# Fitting a minibinder to a PLAT domain

An exposed beta sheet poses a chemical problem: greasy side chains lie beside hydroxyls and charges, and a binder must cover the former without stranding the latter away from water. Here the sheet belongs to a PLAT domain-containing protein from Flavobacteriales, and its partner is a helical, 66-residue minibinder.

Target sequence: MKEELKGPEVKDVYVAVVQEAGENDVMVYNVYVINDSEDILEQVLVTSKGYATSENTGEKIETTTLRKDLGGLIPYSAQKIEPIMEDVMALNNEYWVSFWIGNKMYDKKFIFLSESIKEENFVTVPVLALKGVMVG

Starting binder: NLSEEELDAKFKEYVYAIFEHEIFGDAEKGRKIYEEGLKEYKDPDFRENLKEAYEFILEFIKRRNQ

Predicted complex (target, then binder):
């Protein structure tokens, strides 16, 4: 009998924008996938896009689609997707994350809404123990 | 020629490559990899499993894009 390939709803996997020290102690923002589960995630694939609608013209603004293979992600670990600039953080930022656990495929869309990435919304992000905004 | 373990590793290799290209929007490359797998491996179970995985990946992508 064939096993179903679609996994259940994703739990304990998050995407976070964290603030951390870069070169010369300049603060930078990085986006991470967080595996806060006891499962090994295999072939972690990320696609992402920033988008907005201009208030002045009604025109839609979109960034180039990012595509990244992060490989495996062991339990209770995190991996950087990309750095993110403040002008991009001002957009809506959508991250699709897919991966395998065993023979099951999973995916989830994570959205950082426009103006949601700001210090008043910072929490301590699990695994990394850094301040940032977490979705999932 | 290949052990069951080696066939399983090759199966995963093909499925993961197809999945990656489909997720990244390169369906033509995904299809080519699937076809290459069917040409390279004649084991009936391998071919049946690869076909089922490919069809499932296509349905998975279809649902994602809805």
């Amino acid at each position: 009998m064939k096993e179903e390939l679609k996994g259940p709803e994703v739990k304990d996997v998050y995407v976070a924008v964290v603030q951390e020290a870069g070169e010369n102690d300049v603060m930078v923002y990085n986006v991470y996938v967080i595996n806060d589960s006891e499962d090994i995630l295999e072939q972690v694939l990320v696609t992402s896009k920033g988008y907005a609608t201009s208030e002045n013209t009604g025109e839609k603004i979109e960034t180039t689609t990012l595509r990244k293979d992060l490989g495996g992600l062991i339990p209770y670990s995190a991996q950087k997707i990309e750095p993110i600039m403040e002008d991009v953080m001002a957009l809506n930022n959508e991250y699709w994350v897919s991966f395998w656990i065993g023979n099951k495929m999973y995916d989830k869309k994570f959205i950082f809404l426009s103006e949601s990435i700001k210090e008043e919304n910072f929490v301590t992000v699990p695994v990394l123990a850094l301040k940032g905004v977490m979705v999932g | 020629n290949l052990s069951e373990e080696e066939l399983d590793a090759k199966f995963k290799e093909y499925v993961y490559a197809i999945f990656e290209h489909e997720i990244f929007g390169d369906a033509e490359k995904g299809r080519k990899i699937y076809e290459e797998g069917l040409k390279e491996y004649k084991d009936p179970d391998f071919r049946e499993n690869l076909k089922e995985a490919y069809e499932f990946i296509l349905e998975f992508i279809k649902r994602r894009n809805q």

Every gain, loss and unchanged result below is a computational estimate, as is every structure; none is measured. Each step modifies the template, the best design so far. Target residues are labelled as such, and all others belong to the binder.

## Step 1: F24V

Q: On helix 1, F24 touches target L45, T47, R67 and K68. What does valine do here?

A: It is predicted to be very damaging. No reliable binding arrangement emerges, perhaps because valine covers too little surface.

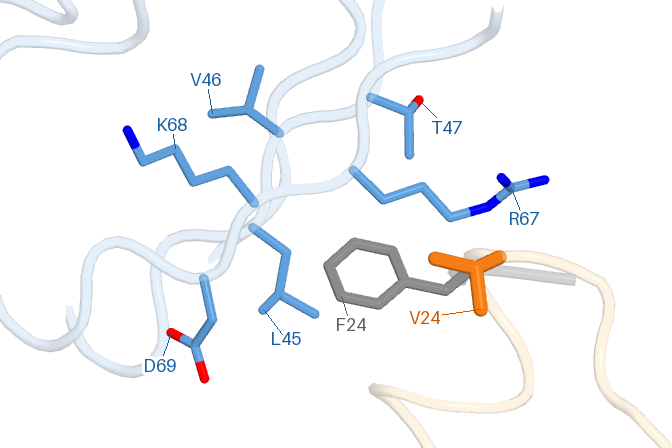
F24V overlaid on the template's pose near target L45 and R67, with the old side chain gray, the new orange and target residues blue. Each close-up shows one of several predicted models, with close polar atoms joined by dashes; the text follows the consensus of the predictions, so the two can differ.

## Step 2: F19H

Q: F19, on helix 1, rests against target L45, S98, W100 and M105. How does histidine compare?

A: The modelled interaction gets much stronger, and this becomes the template. H19 keeps those contacts and hydrogen-bonds to target S98 and W100, probably satisfying polar groups that phenylalanine only covers.

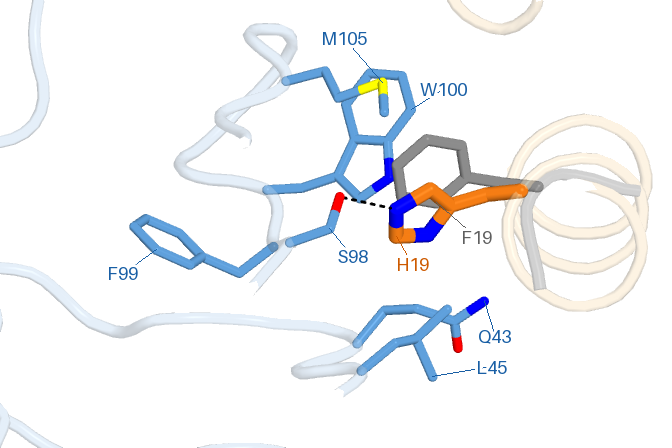
F19H beside target S98 and W100.

## Step 3: I23F

Q: I23, on helix 1, contacts target L45 and S98. What follows from a ring here?

A: The variant is far inferior by the score. F23 additionally reaches target V46, T47 and W96, but R64 loses its salt bridge to target D107, suggesting crowding.

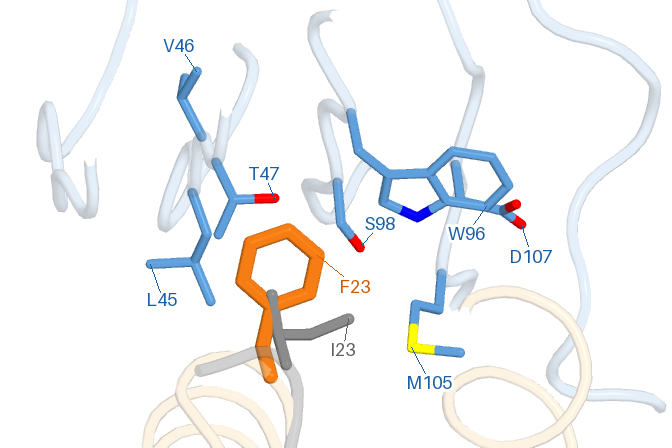
I23F near target T47, W96 and D107.

## Step 4: E20Y+I23F

Q: E20, on helix 1, touches target L45 near the like-charged target D69, while I23 meets target L45 and S98. What if both become aromatic?

A: Binding is less likely, by the model. Y20 lies against target L45 and D69, but F23 again reaches target W96 and the R64 salt bridge again disappears, so crowding may persist.

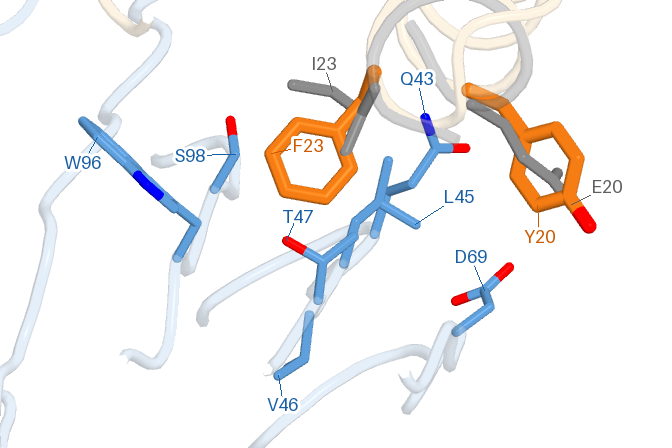
E20Y+I23F with target L45, D69 and W96.

## Step 5: E20Y+R64L

Q: E20 sits near target D69. R64, on helix 3, hydrogen-bonds to target T47, touches target W96 and pairs with target D107. What happens without both charges?

A: The pair is predicted to be severely damaging. With no dependable pose, contacts cannot explain the loss.

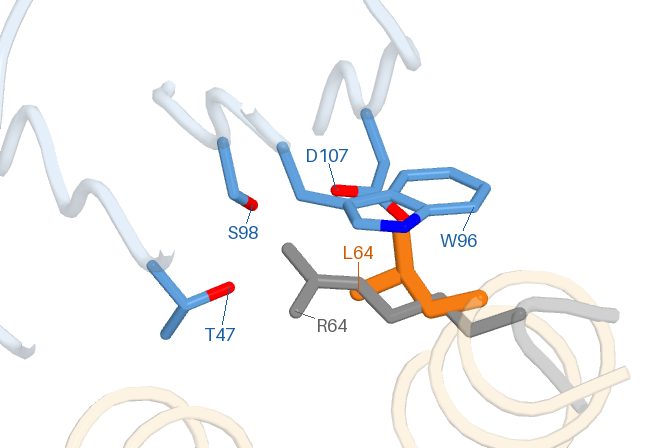
R64L overlaid on the template's pose near target T47, W96 and D107.

## Step 6: E20Y

Q: How does tyrosine alone fare in place of E20, beside target L45 and D69?

A: The modelled interaction gets much weaker. Y20 touches target D69 and the binder shifts, with Y16 losing its hold on target E42, Q43 and W100. New contacts elsewhere apparently fail to compensate.

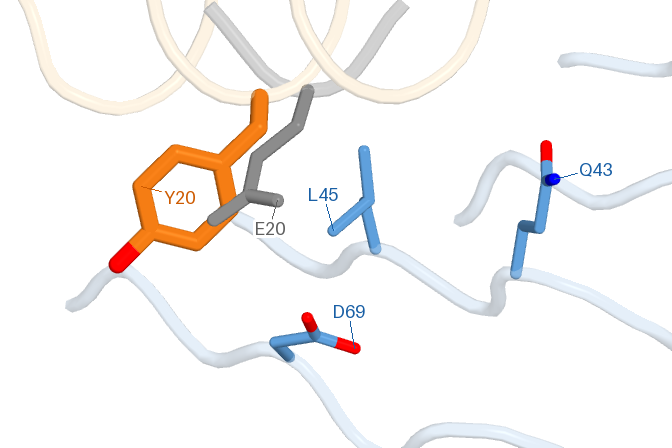
E20Y near target Q43, L45 and D69.

## Step 7: H19Y

Q: H19 hydrogen-bonds to target S98 and W100. What about tyrosine, another polar ring?

A: By the model, this variant is far less likely to bind. Its placement is uncertain; tyrosine may simply be too long.

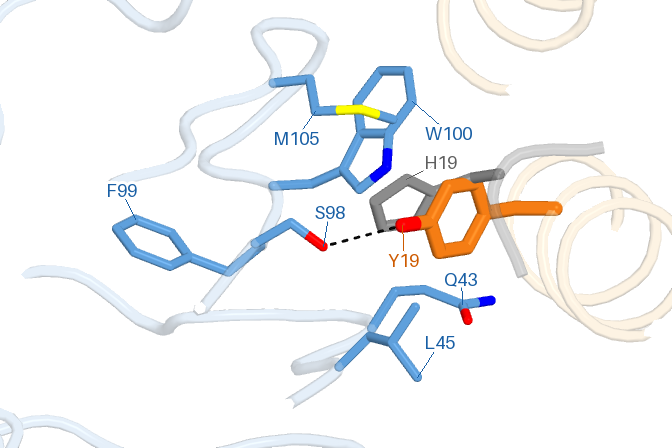
H19Y with target S98 and W100.

## Step 8: I23R

Q: I23 offers target L45 and S98 only hydrocarbon. How does arginine compare?

A: It is inferior by the score. R23 hydrogen-bonds to target T47, S98 and the target W96 backbone, while H19 loses its bond to target S98. The two may compete for that hydroxyl.

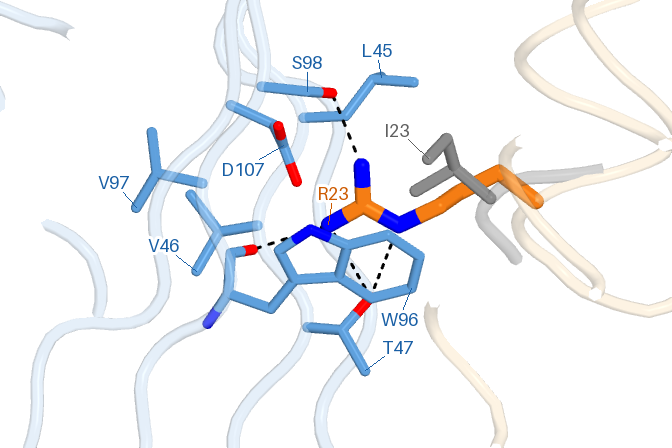
I23R beside target T47, W96 and S98.

## Step 9: V15A+I23F

Q: V15, on helix 1, touches target W100, and I23 touches target L45 and S98. What if one shrinks while the other grows?

A: The combination is predicted to be advantageous, and both substitutions join the template. A15 still meets target W100, while F23 lies on target L45, V46, T47 and R67, away from target W96. D8 and F11 gain contacts with target N103. Since I23F alone ranks poorly, alanine plausibly lets the helix settle so that the ring fits.

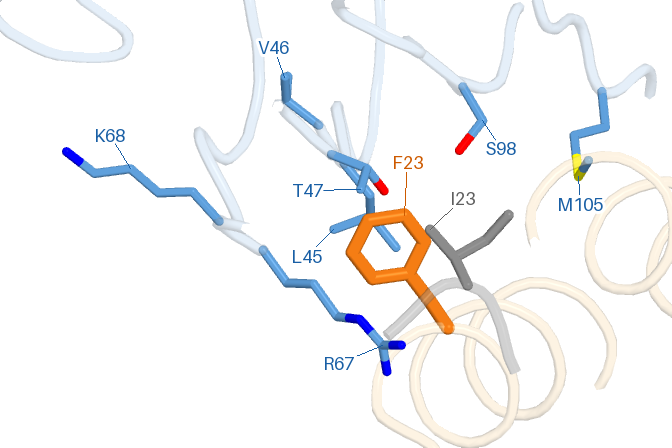
I23F among target L45, V46, T47 and R67.

## Step 10: R64K

Q: R64 now lies against target T47 and W96, near the positive target R67. What does lysine change?

A: It is predicted to be tolerated, and the template stays. K64 keeps the target T47 contact and the nearby like charge; losing target W96 seems to cost little.

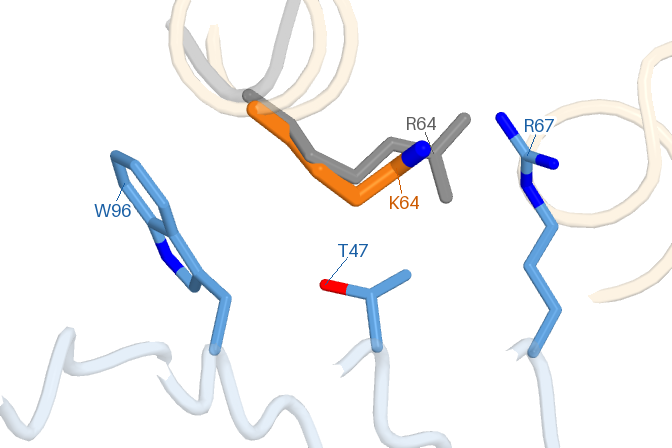
R64K near target T47, R67 and W96.

## Step 11: E20Y

Q: E20 remains near target D69 but no longer touches target L45. How does tyrosine fare in this setting?

A: The variant is superior by the score and becomes the template. Y20 only grazes target Q43, L45 and D69, so the benefit may come from removing repulsion where a ring now has room.

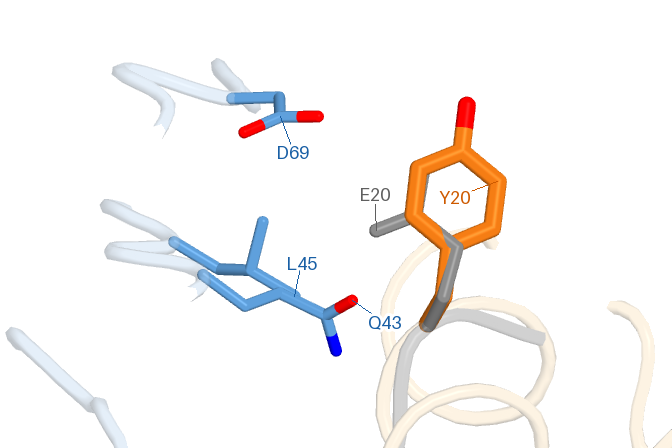
E20Y beside target Q43, L45 and D69.

## Step 12: D45E

Q: D45, on helix 3, makes no lasting contact with the target. What does a longer acid do?

A: The modelled interaction is essentially unchanged, as is fitting for a residue that still lacks a steady partner. The template keeps D45.

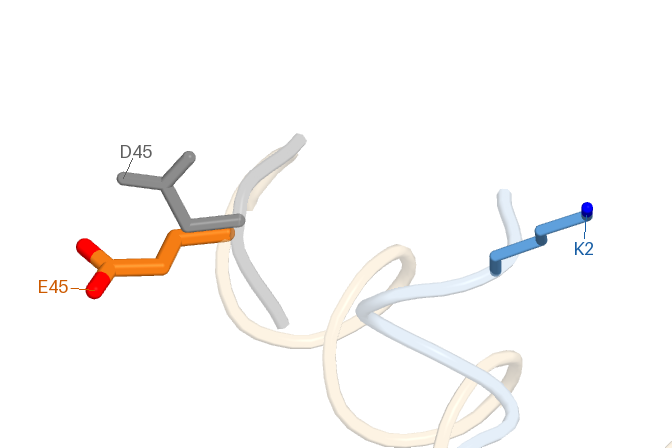
D45E with target K2.

## Step 13: H19L+N49K

Q: H19 now hydrogen-bonds to target Q43, S98 and W100, while N49, on helix 3, has no regular target contact. What comes of replacing both?

A: Binding becomes much less likely, by the model. L19 keeps greasy contacts but loses the hydrogen bonds, and K49 merely brushes target N103. The lost bonds are the likelier cause, although neither substitution is tested alone.

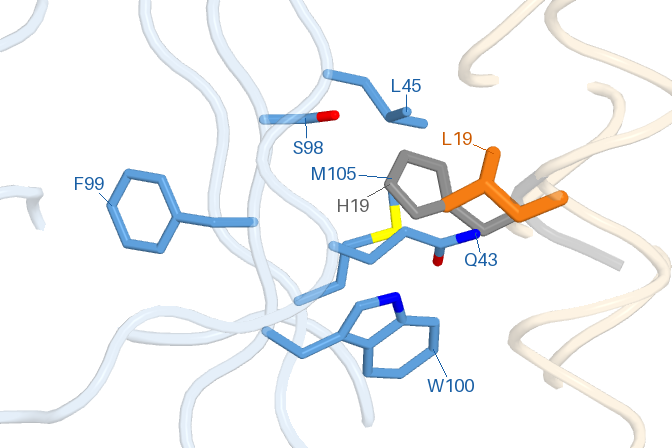
H19L near target Q43, S98 and W100.

## Step 14: F23Y

Q: F23 covers target L45, V46, T47 and R67. What does an added hydroxyl do?

A: It is predicted to be highly damaging. Y23 leaves target R67, meets target S98 and hydrogen-bonds to the target W96 backbone. That bond may not repay moving the ring and burying its hydroxyl.

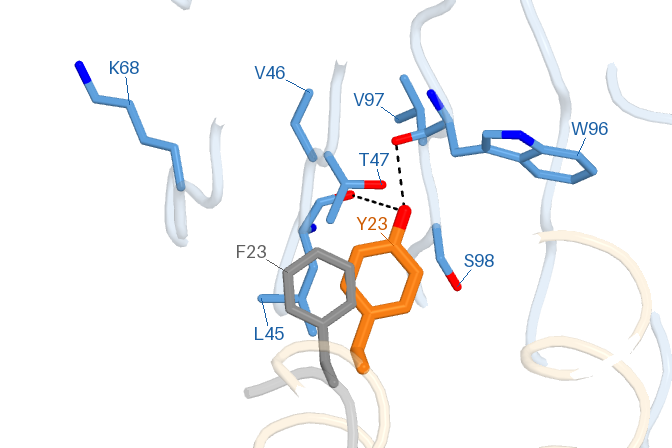
F23Y beside target T47, W96 and S98.

## Step 15: F23I+R64E

Q: F23 spans target L45, V46, T47 and R67, and R64 contacts target T47 and W96 near target R67. What if isoleucine returns and the charge is reversed?

A: The result is inferior by the score. E64 forms a salt bridge with target R67, but I23 packs against target L45 alone. Lost packing may outweigh the new pairing, though the effects are not separated.

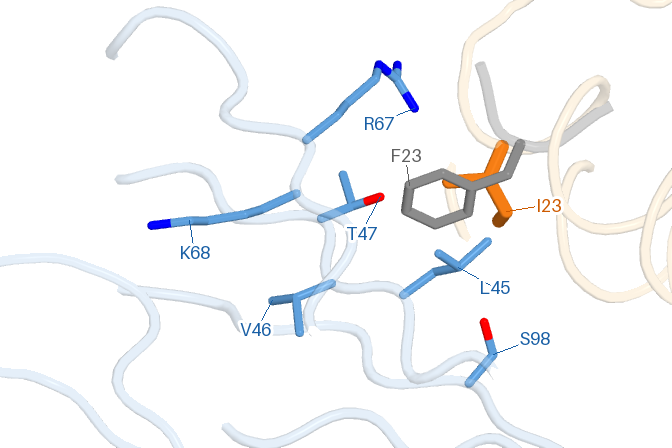
F23I near target L45, T47 and R67.

## Step 16: F60M

Q: F60, on helix 3, sits against target W96, S98, M105 and D107. How does methionine compare?

A: The modelled interaction gets weaker. M60 retains all but target W96, suggesting that a broad ring fills this space better than a flexible chain.

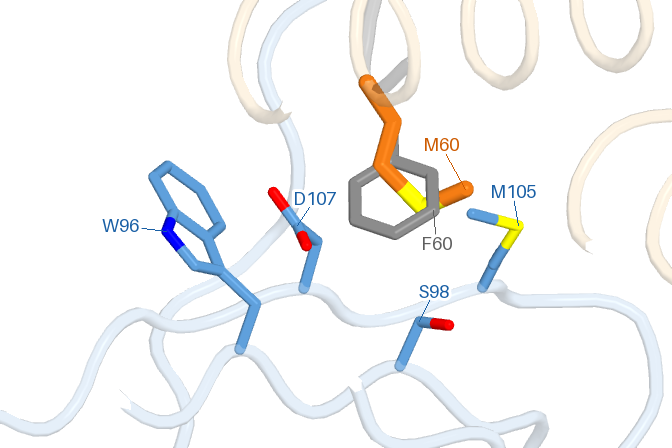
F60M with target W96, S98, M105 and D107.

## What the target wants

The best design carries V15A+F19H+E20Y+I23F. It is far superior to the start by the score, and its interface is predicted with confidence.

Final binder: NLSEEELDAKFKEYAYAIHYHEFFGDAEKGRKIYEEGLKEYKDPDFRENLKEAYEFILEFIKRRNQ

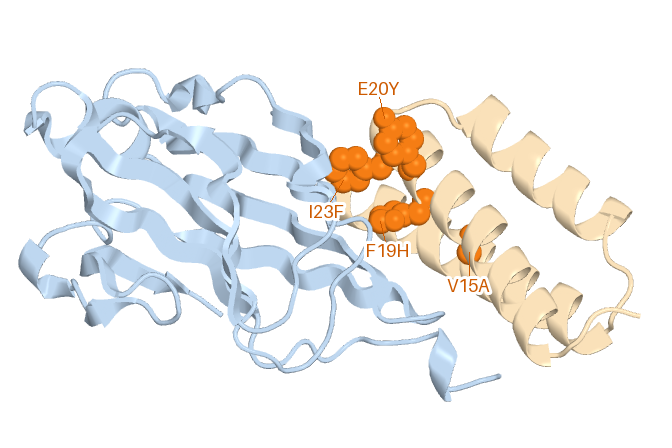
The final complex, with the target pale blue, the binder pale orange and side chains that differ from the start as orange spheres.

The predictions favor a compact polar ring amid aromatic packing. On helix 1, that means histidine at 19, bonding to target Q43, S98 and W100, and phenylalanine at 23, across target L45, V46, T47 and R67, paired with a small residue at 15. Y16 holds target E42, Q43 and W100, and F24 meets target R67. Tyrosine at 20 is favored only once A15 and F23 are present.

On helix 3, F56 and I57 cover target M105, and the predictions prefer a ring at 60, while accepting arginine or lysine at 64 and either acid at 45. They argue against valine at 24, tyrosine and probably leucine at 19, and polar side chains at 23 that reach toward target W96 and S98.